# Side-chain changes in a minibinder for a CooT family protein

The target is a CooT family nickel-binding protein from Candidatus Lokiarchaeota, possibly a single domain of it.

Target sequence: MCEFKVIKKNDGSQILEDIVILSYTEDNELLFKDIIGMGEILKSALIVDVNTLNQTCVVLEHPLIQDFVGMIEKINSKTILKEDIEKFEKQLVSLKESII

Starting binder sequence: AEDIEDLAELLKMIFRQFEIRLGILFAAENADDNGDDDDDDDDDEISELLQRLRKMMEEVLEIIISSREKG

The predicted pose of the binder on its target:
């Protein structure tokens, strides 16, 4: 069984090990499950890299990711609303102000 | 690595991922539209908002890059 270590790109730390299932839930959260079926969820994370040679999965966590993934899903299912886009825009403005 | 230089690199990567995926989504939506655009006014407004969003993300990326060069 190919079991993965999960590395957080943000700081390089290993946050999970022995992971065999990675999937996004209906709520656009990233779900990890080990071989026993024990699960962990990252609410706002993006899979950046999967390396089967090193058995590593690299994820990126940021508050913007969940809303972005949700917005993409709603566009694909044609249920997107103006409010969904405007909510994400507000987060971008807030982020821009925090950088300056 | 928690200094401002590492944070800027992280945010740059996040926003590049967002721009790539948003651009892919526009291309896929056009390819999937096999019939006529039966869109109403709301869908045209959605497209305009998404384009504005892409421009805003590019602006934030430029701020991040500029901040790195000054820091």
């Amino acid at each position: 069984m190919c079991e993965f270590k999960v590395i957080k790109k943000n700081d390089g730390s290993q946050i999970l090990e022995d992971i065999v299932i990675l999937s996004y839930t209906e709520d656009n959260e990233l779900l990890f499950k080990d071989i026993i079926g024990m699960g962990e969820i990252l609410k706002s994370a993006l899979i950046v890299d999967v390396n089967t040679l090193n058995q590593t999965c690299v994820v990126l966590e940021h508050p913007l990711i969940q809303d972005f993934v949700g917005m993409i899903e709603k566009i694909n299912s044609k249920t997107i609303l103006k409010e969904d886009i405007e909510k994400f825009e507000k987060q971008l403005v807030s982020l821009k102000e925090s950088i300056i | 690595a928690e200094d401002i230089e590492d944070l800027a690199e992280l945010l740059k990567m996040i926003f590049r991922q967002f721009e790539i995926r948003l651009g892919i989504l526009f291309a896929a939506e056009n390819a999937d539209d096999n019939g006529d655009d039966d869109d109403d006014d709301d869908d045209d407004e959605i497209s305009e908002l998404l384009q504005r969003l892409r421009k805003m993300m590019e602006e934030v990326l430029e701020i991040i890059i500029s901040s790195r060069e000054k820091g």

The site is a largely hydrophobic helical face that includes target Leu64, Phe68, Ile85, Phe88 and Leu92, bordered by charged Lys82, Glu89 and Lys96 and by strands bearing Leu46 and Leu60. The 71-residue minibinder met it with two helices. Nothing was measured in the lab: all structures and outcomes were computed. Each candidate was made from, and compared with, the best design so far, called the incumbent. Substitutions always refer to the binder.

## 1. Phe18→Leu / Ile46→Lys

This candidate scored below the starting design. Phe18, on the first helix, had rested against target Leu64, Ile65, Phe68 and Phe88, and Ile46, on the second, against Leu81, Lys82 and Ile85. The model could not place the variant reliably. Leucine may have underfilled the aromatic patch, or lysine may have been repelled by target Lys82.

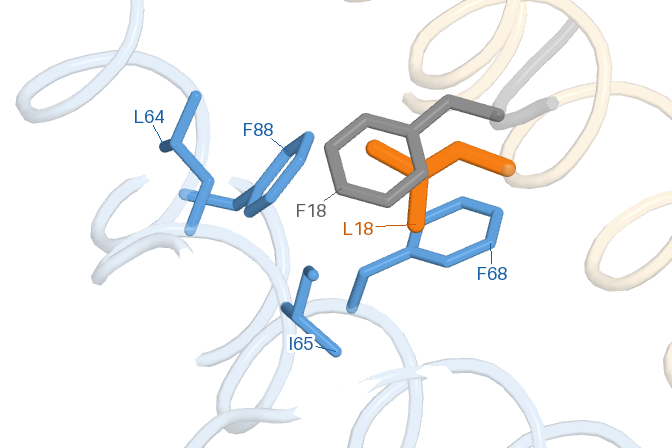
Phe18→Leu overlaid on the earlier pose near Leu64, Ile65, Phe68 and Phe88, with the old side chain gray, the new one orange and target residues blue. In every panel, a dashed line is a polar contact in that particular model; the text follows the consensus of the predictions, so the two can differ.

## 2. Leu25→Glu / Glu45→Asp / Leu53→Lys

Predicted binding was weaker, and the pose was uncertain. Charges replaced Leu25, which had touched target Ile75, and Leu53, which had sat among Met71, Phe88, Glu89 and Leu92. Burying charge against such nonpolar groups is usually costly. Aspartate also shortened the side chain that had formed a salt bridge with target Lys82.

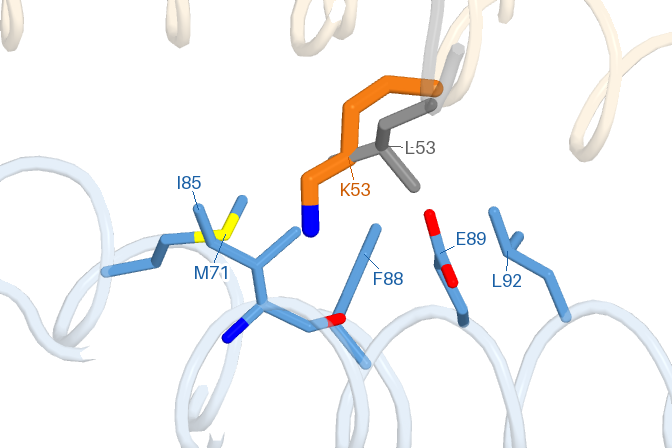
Leu53→Lys overlaid on the earlier pose near target Met71, Phe88, Glu89 and Leu92.

## 3. Phe18→Trp / Leu50→Trp / Ile63→Leu

These substitutions came out behind in the prediction, with no dependable placement. Tryptophans replaced Phe18 in the aromatic patch and Leu50 against target Ile75 and Ile85, and their bulk may have crowded the interface. The change at 63, beside target Lys96, was chemically milder but was not tested separately.

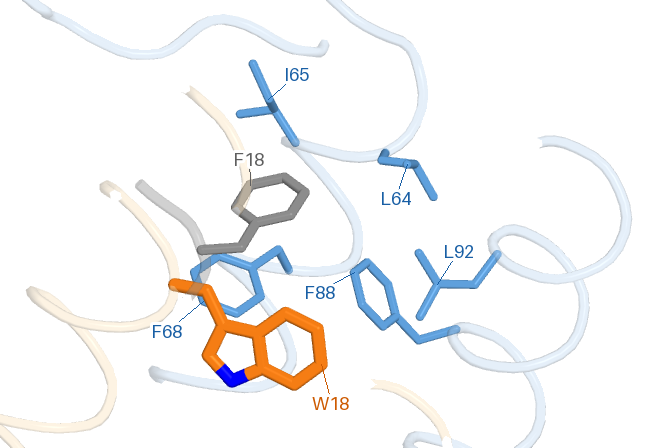
Phe18→Trp overlaid on the earlier pose near target Leu64, Phe68 and Phe88.

## 4. Phe18→Met / Arg52→Gly / Leu53→Tyr

The starting design again scored above the candidate, whose pose was unresolved. Methionine gave up the ring at 18, and tyrosine brought a large, polar-tipped group toward target Met71 and Phe88. Glycine removed the salt bridge to target Glu89 and tends to destabilize helices. Any of these could have contributed.

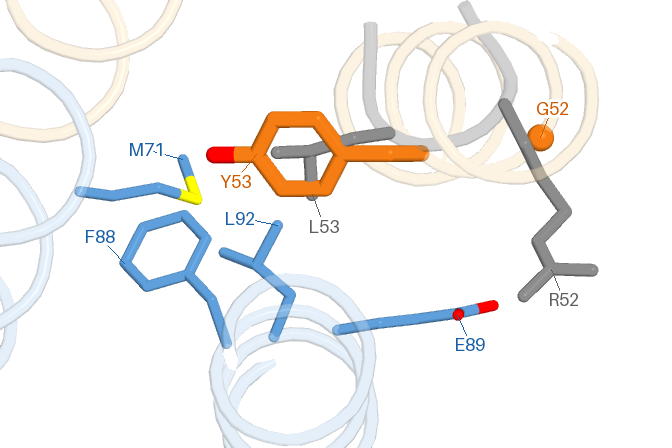
Leu53→Tyr and Arg52→Gly with target Met71, Phe88, Glu89 and Leu92.

## 5. Ile14→Glu / Leu22→Glu / Arg52→Glu

Together these were expected to hurt, and no trustworthy complex emerged. Ile14 had lain against target Leu60 and His62, and Leu22 against Phe68, so glutamates probably spoiled nonpolar packing. At 52, a salt-bridge partner of target Glu89 became a like charge.

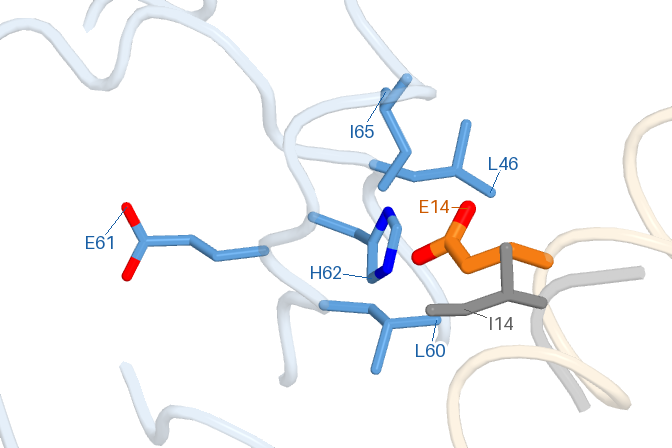
Ile14→Glu overlaid on the earlier pose near target Leu46, Leu60, His62 and Ile65.

## 6. Leu10→Thr / Leu53→Val / Ser67→Lys

This candidate scored above the starting design and became the incumbent. Ser67 had only grazed target Ile99, whereas the longer lysine hydrogen-bonded to its backbone and lay along Ile99 and Ile100. Thr10 kept target Leu60 and added His62. Val53 retained Phe88 and Glu89 but gave up Met71 and Leu92.

Elsewhere, binder Ile14 reached target Ile65 and Arg21 reached Ile72, while Leu22 left Phe68. The smaller side chains may have let the helices settle differently, though no single substitution could be credited.

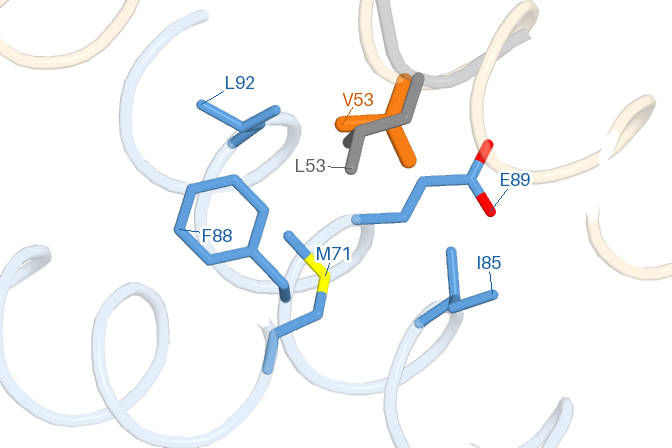
Leu53→Val with target Met71, Phe88, Glu89 and Leu92.

## 7. Leu11→Val / Met13→Trp / Ile46→Gln

Predicted binding fell below the incumbent's. Val11 nearly lost touch with target Leu95, and Trp13 traded Lys9 for Leu46 and Val48. Gln46 hydrogen-bonded to the backbone of target Ile80 but no longer packed against Leu81 or Lys82, and binder Leu50 lost Ile75. The new contacts apparently did not repay the lost packing.

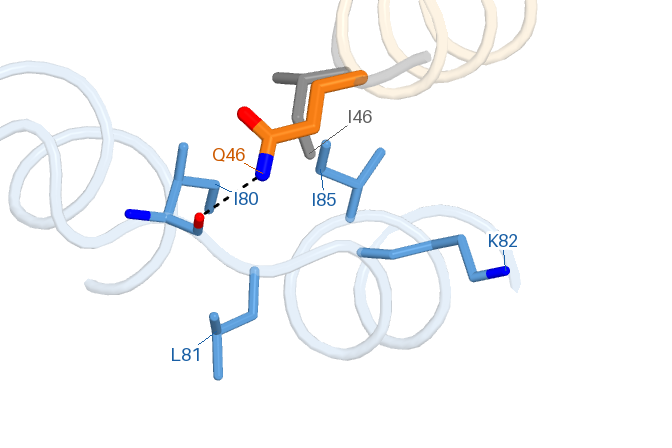
Ile46→Gln with target Ile80, Leu81, Lys82 and Ile85.

## 8. Asp6→Ile / Ile14→Phe

The pair came out ahead in the prediction and was carried forward. Asp6 had hardly met target Asn10, while isoleucine covered Asn10, Leu60 and His62. Phe14 kept the contacts with target Ile65 and Phe68 and extended to Leu64 and Phe88, filling the patch first occupied by binder Phe18, which now reached Ile72. Both substitutions plausibly buried more nonpolar surface, outweighing losses such as binder Leu11's contact with target Leu95.

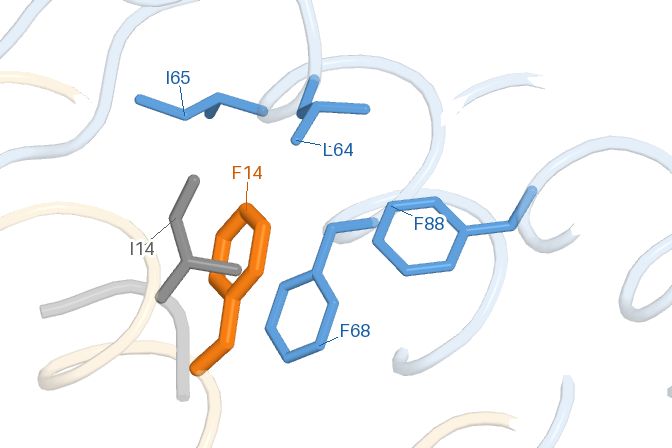
Ile14→Phe with target Leu64, Ile65, Phe68 and Phe88.

## 9. Gln17→Arg / Met56→Arg / Val60→Leu

Predicted binding was far weaker. Gln17 had leaned on target Phe68, but arginine found no lasting partner. Arg56 formed a salt bridge with target Glu89, although it also approached the positive Lys96. Leu60 added target Leu92 and Leu95 to valine's contact with Lys96. Meanwhile the binder's first helix lost contacts with target Lys9, Val48 and Ile65, suggesting a disturbed fit on that side.

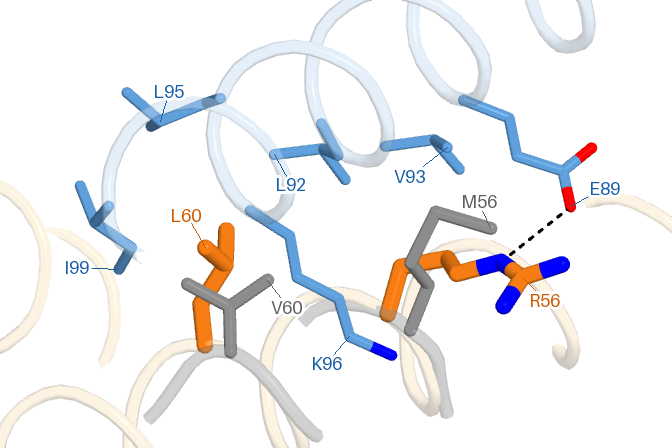
Met56→Arg and Val60→Leu with target Glu89, Leu92, Leu95 and Lys96.

## 10. Glu2→Arg / Gln17→Arg

This candidate scored far below the incumbent. Glu2, in the opening loop, had hydrogen-bonded to target His62 and touched Ile99; arginine merely brushed Asn10 and Asp11. Arg17 now contacted target Leu46 and Phe68 and hydrogen-bonded to the Ile47 backbone. Its presence in both large drops made it a suspect, though its contacts did not explain why.

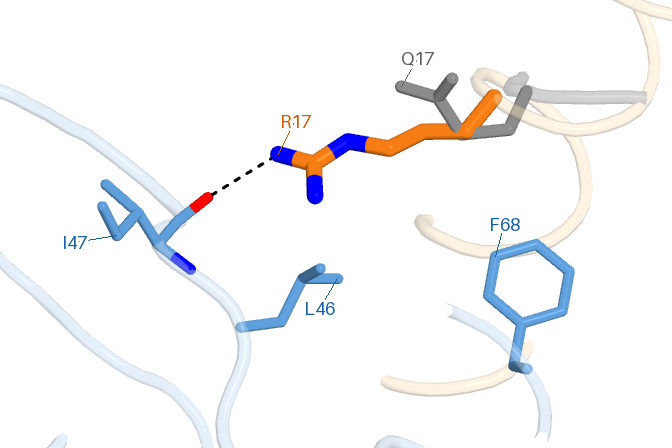
Gln17→Arg with target Leu46, Ile47 and Phe68.

## 11. Glu2→Arg / Leu25→Phe

The incumbent stayed ahead in the prediction. Neither leucine nor phenylalanine at 25 held a contact with the target, and Arg2 had no steady partner either. Losing Glu2's hold on target His62 and Ile99 was therefore the likelier cause.

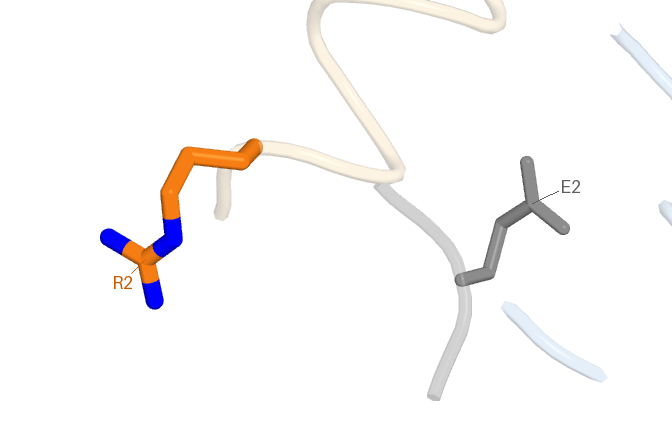
Glu2→Arg with the old binder overlaid on the new pose and no target residue near enough to draw.

## 12. Glu2→Arg / Val60→Leu

This combination was expected to hurt. Arg2 swapped target His62 and Ile99 for Asp11 and a hydrogen bond to the Asn10 backbone. Leu60 added target Leu92, but binder Arg21 lost its hydrogen bond to Asn76. Every candidate with Arg2 had fallen behind, suggesting that glutamate's anchorage was the more useful one.

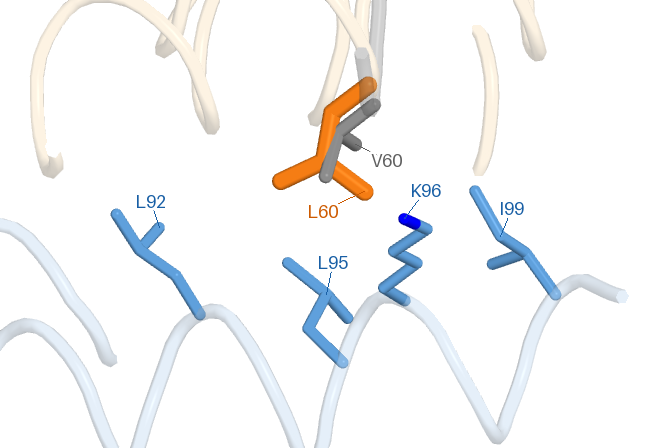
Val60→Leu with target Leu92, Leu95, Lys96 and Ile99.

## 13. Arg52→Gln / Ile63→Arg

Binding was predicted to weaken. Neutral Gln52 gave up the salt bridge and scarcely reached target Glu89, which binder Met56 also left. Arg63 kept isoleucine's packing on target Lys96 and Ile99 and hydrogen-bonded to their backbones, but put positive charge beside Lys96. Poorer charge pairing may have outweighed those bonds.

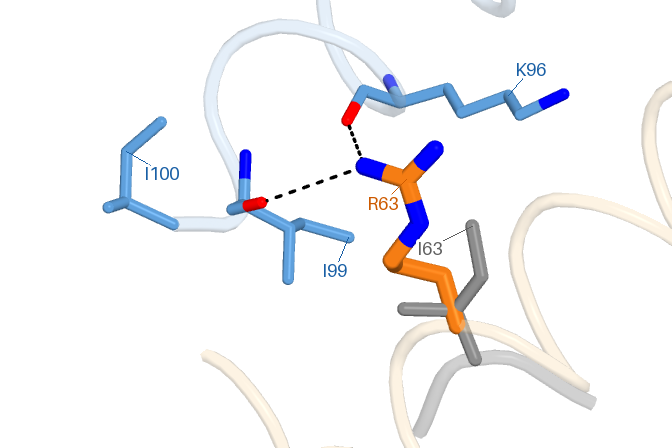
Ile63→Arg with target Lys96, Ile99 and Ile100.

## 14. Leu11→Met / Leu25→Phe / Met56→Arg

Predicted binding was stronger, and this became the incumbent. Flexible Met11 settled against target Leu92, which leucine had only skimmed, while Phe25 just grazed Ile75. Arg56 preserved methionine's packing on target Glu89, Leu92 and Val93 and added a salt bridge to Glu89, despite nearby Lys96. Arginine's long nonpolar stem and charged tip seemed suited to this border. Since it also appeared in candidate 9, that drop more likely came from the accompanying substitutions.

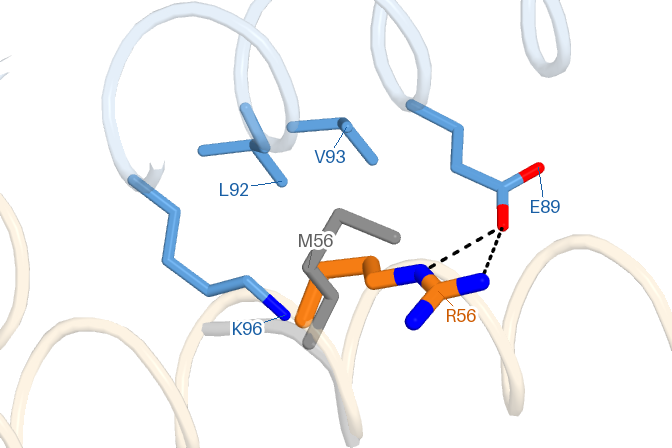
Met56→Arg with target Glu89, Leu92, Val93 and Lys96.

## 15. Glu9→Leu / Asn34→Arg / Val60→Leu

The candidate scored below the new incumbent. Leu9 kept target Lys9 but lost Leu60 and removed a complementary charge. Loop position 34 held no target contact in either form. Binder Leu60 again reached target Leu92 and Leu95, and Arg56 was no longer close to Lys96. These apparent gains brought no net advantage, and the contacts did not fully explain the result.

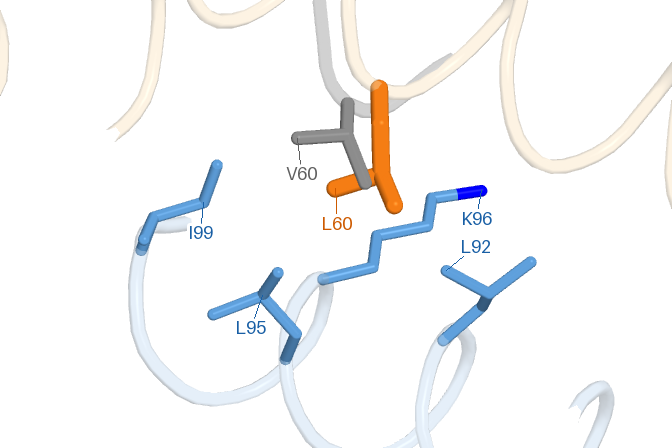
Val60→Leu with target Leu92, Leu95, Lys96 and Ile99.

## 16. Ile6→Arg / Glu9→Ile

These substitutions came out behind in the prediction. Arg6 retained target Asn10 but lost Leu60. Ile9 touched target Lys9 and Leu60 as glutamate had, without the negative charge. Although binder Met13 gained Val48 and Leu60, less nonpolar cover at 6 and a more positive surface near target Lys9 may have cost more.

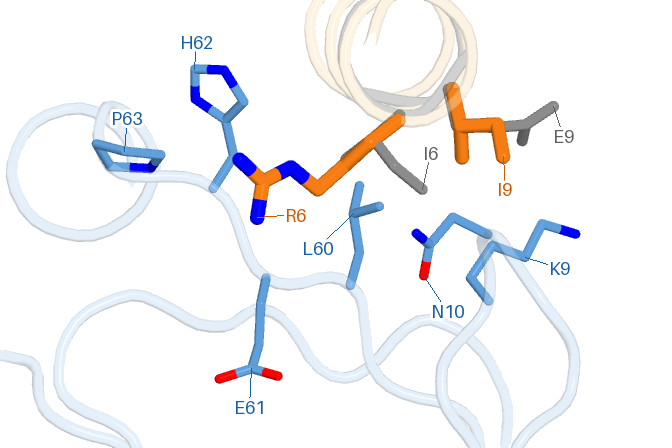
Ile6→Arg and Glu9→Ile with target Lys9, Asn10, Leu60 and His62.

## The resulting design

Candidate 14 was the best overall, combining the substitutions of candidates 6, 8 and 14. It scored far above the start, with a confidently modelled interface.

Final binder sequence: AEDIEILAETMKMFFRQFEIRLGIFFAAENADDNGDDDDDDDDDEISELLQRVRKRMEEVLEIIISKREKG

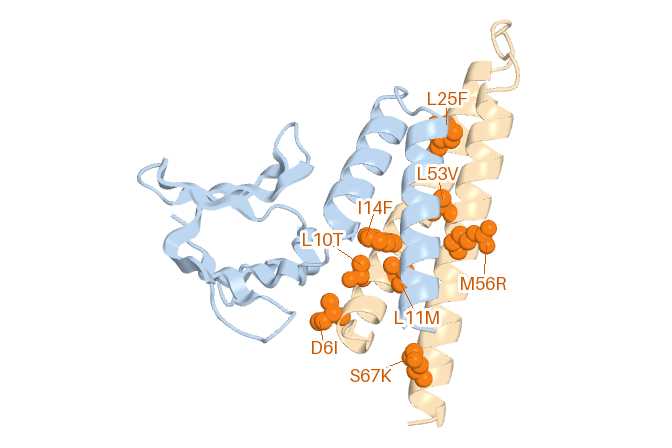
The final complex, with the target pale blue, the binder pale orange and side chains that differ from the start as orange spheres.

## What the predictions favor

Because substitutions came in groups, these preferences are inferences. The predictions favored a nonpolar center, with binder Phe14 against target Leu64, Ile65, Phe68 and Phe88, and Phe18 against Phe68, Met71 and Ile72. Around it, moderate hydrophobic side chains suited binder positions 6, 11, 46 and 50, facing target Leu60, Leu92, Ile85 and Ile75. Compact residues fitted at 10, 53 and 60.

At the rim, they favored complementary polar groups: binder Glu2 at target His62, Glu9 near Lys9, Glu45 at Lys82, Glu59 at Lys96, Arg52 and Arg56 at Glu89, and Lys67 at the Ile99 backbone.

They disfavored candidates that put charge or tryptophan in the center, replaced Phe18 or Arg52, enlarged Val60 to leucine, or placed arginine at 2 or, especially, 17. Extra contacts alone did not assure stronger predicted binding.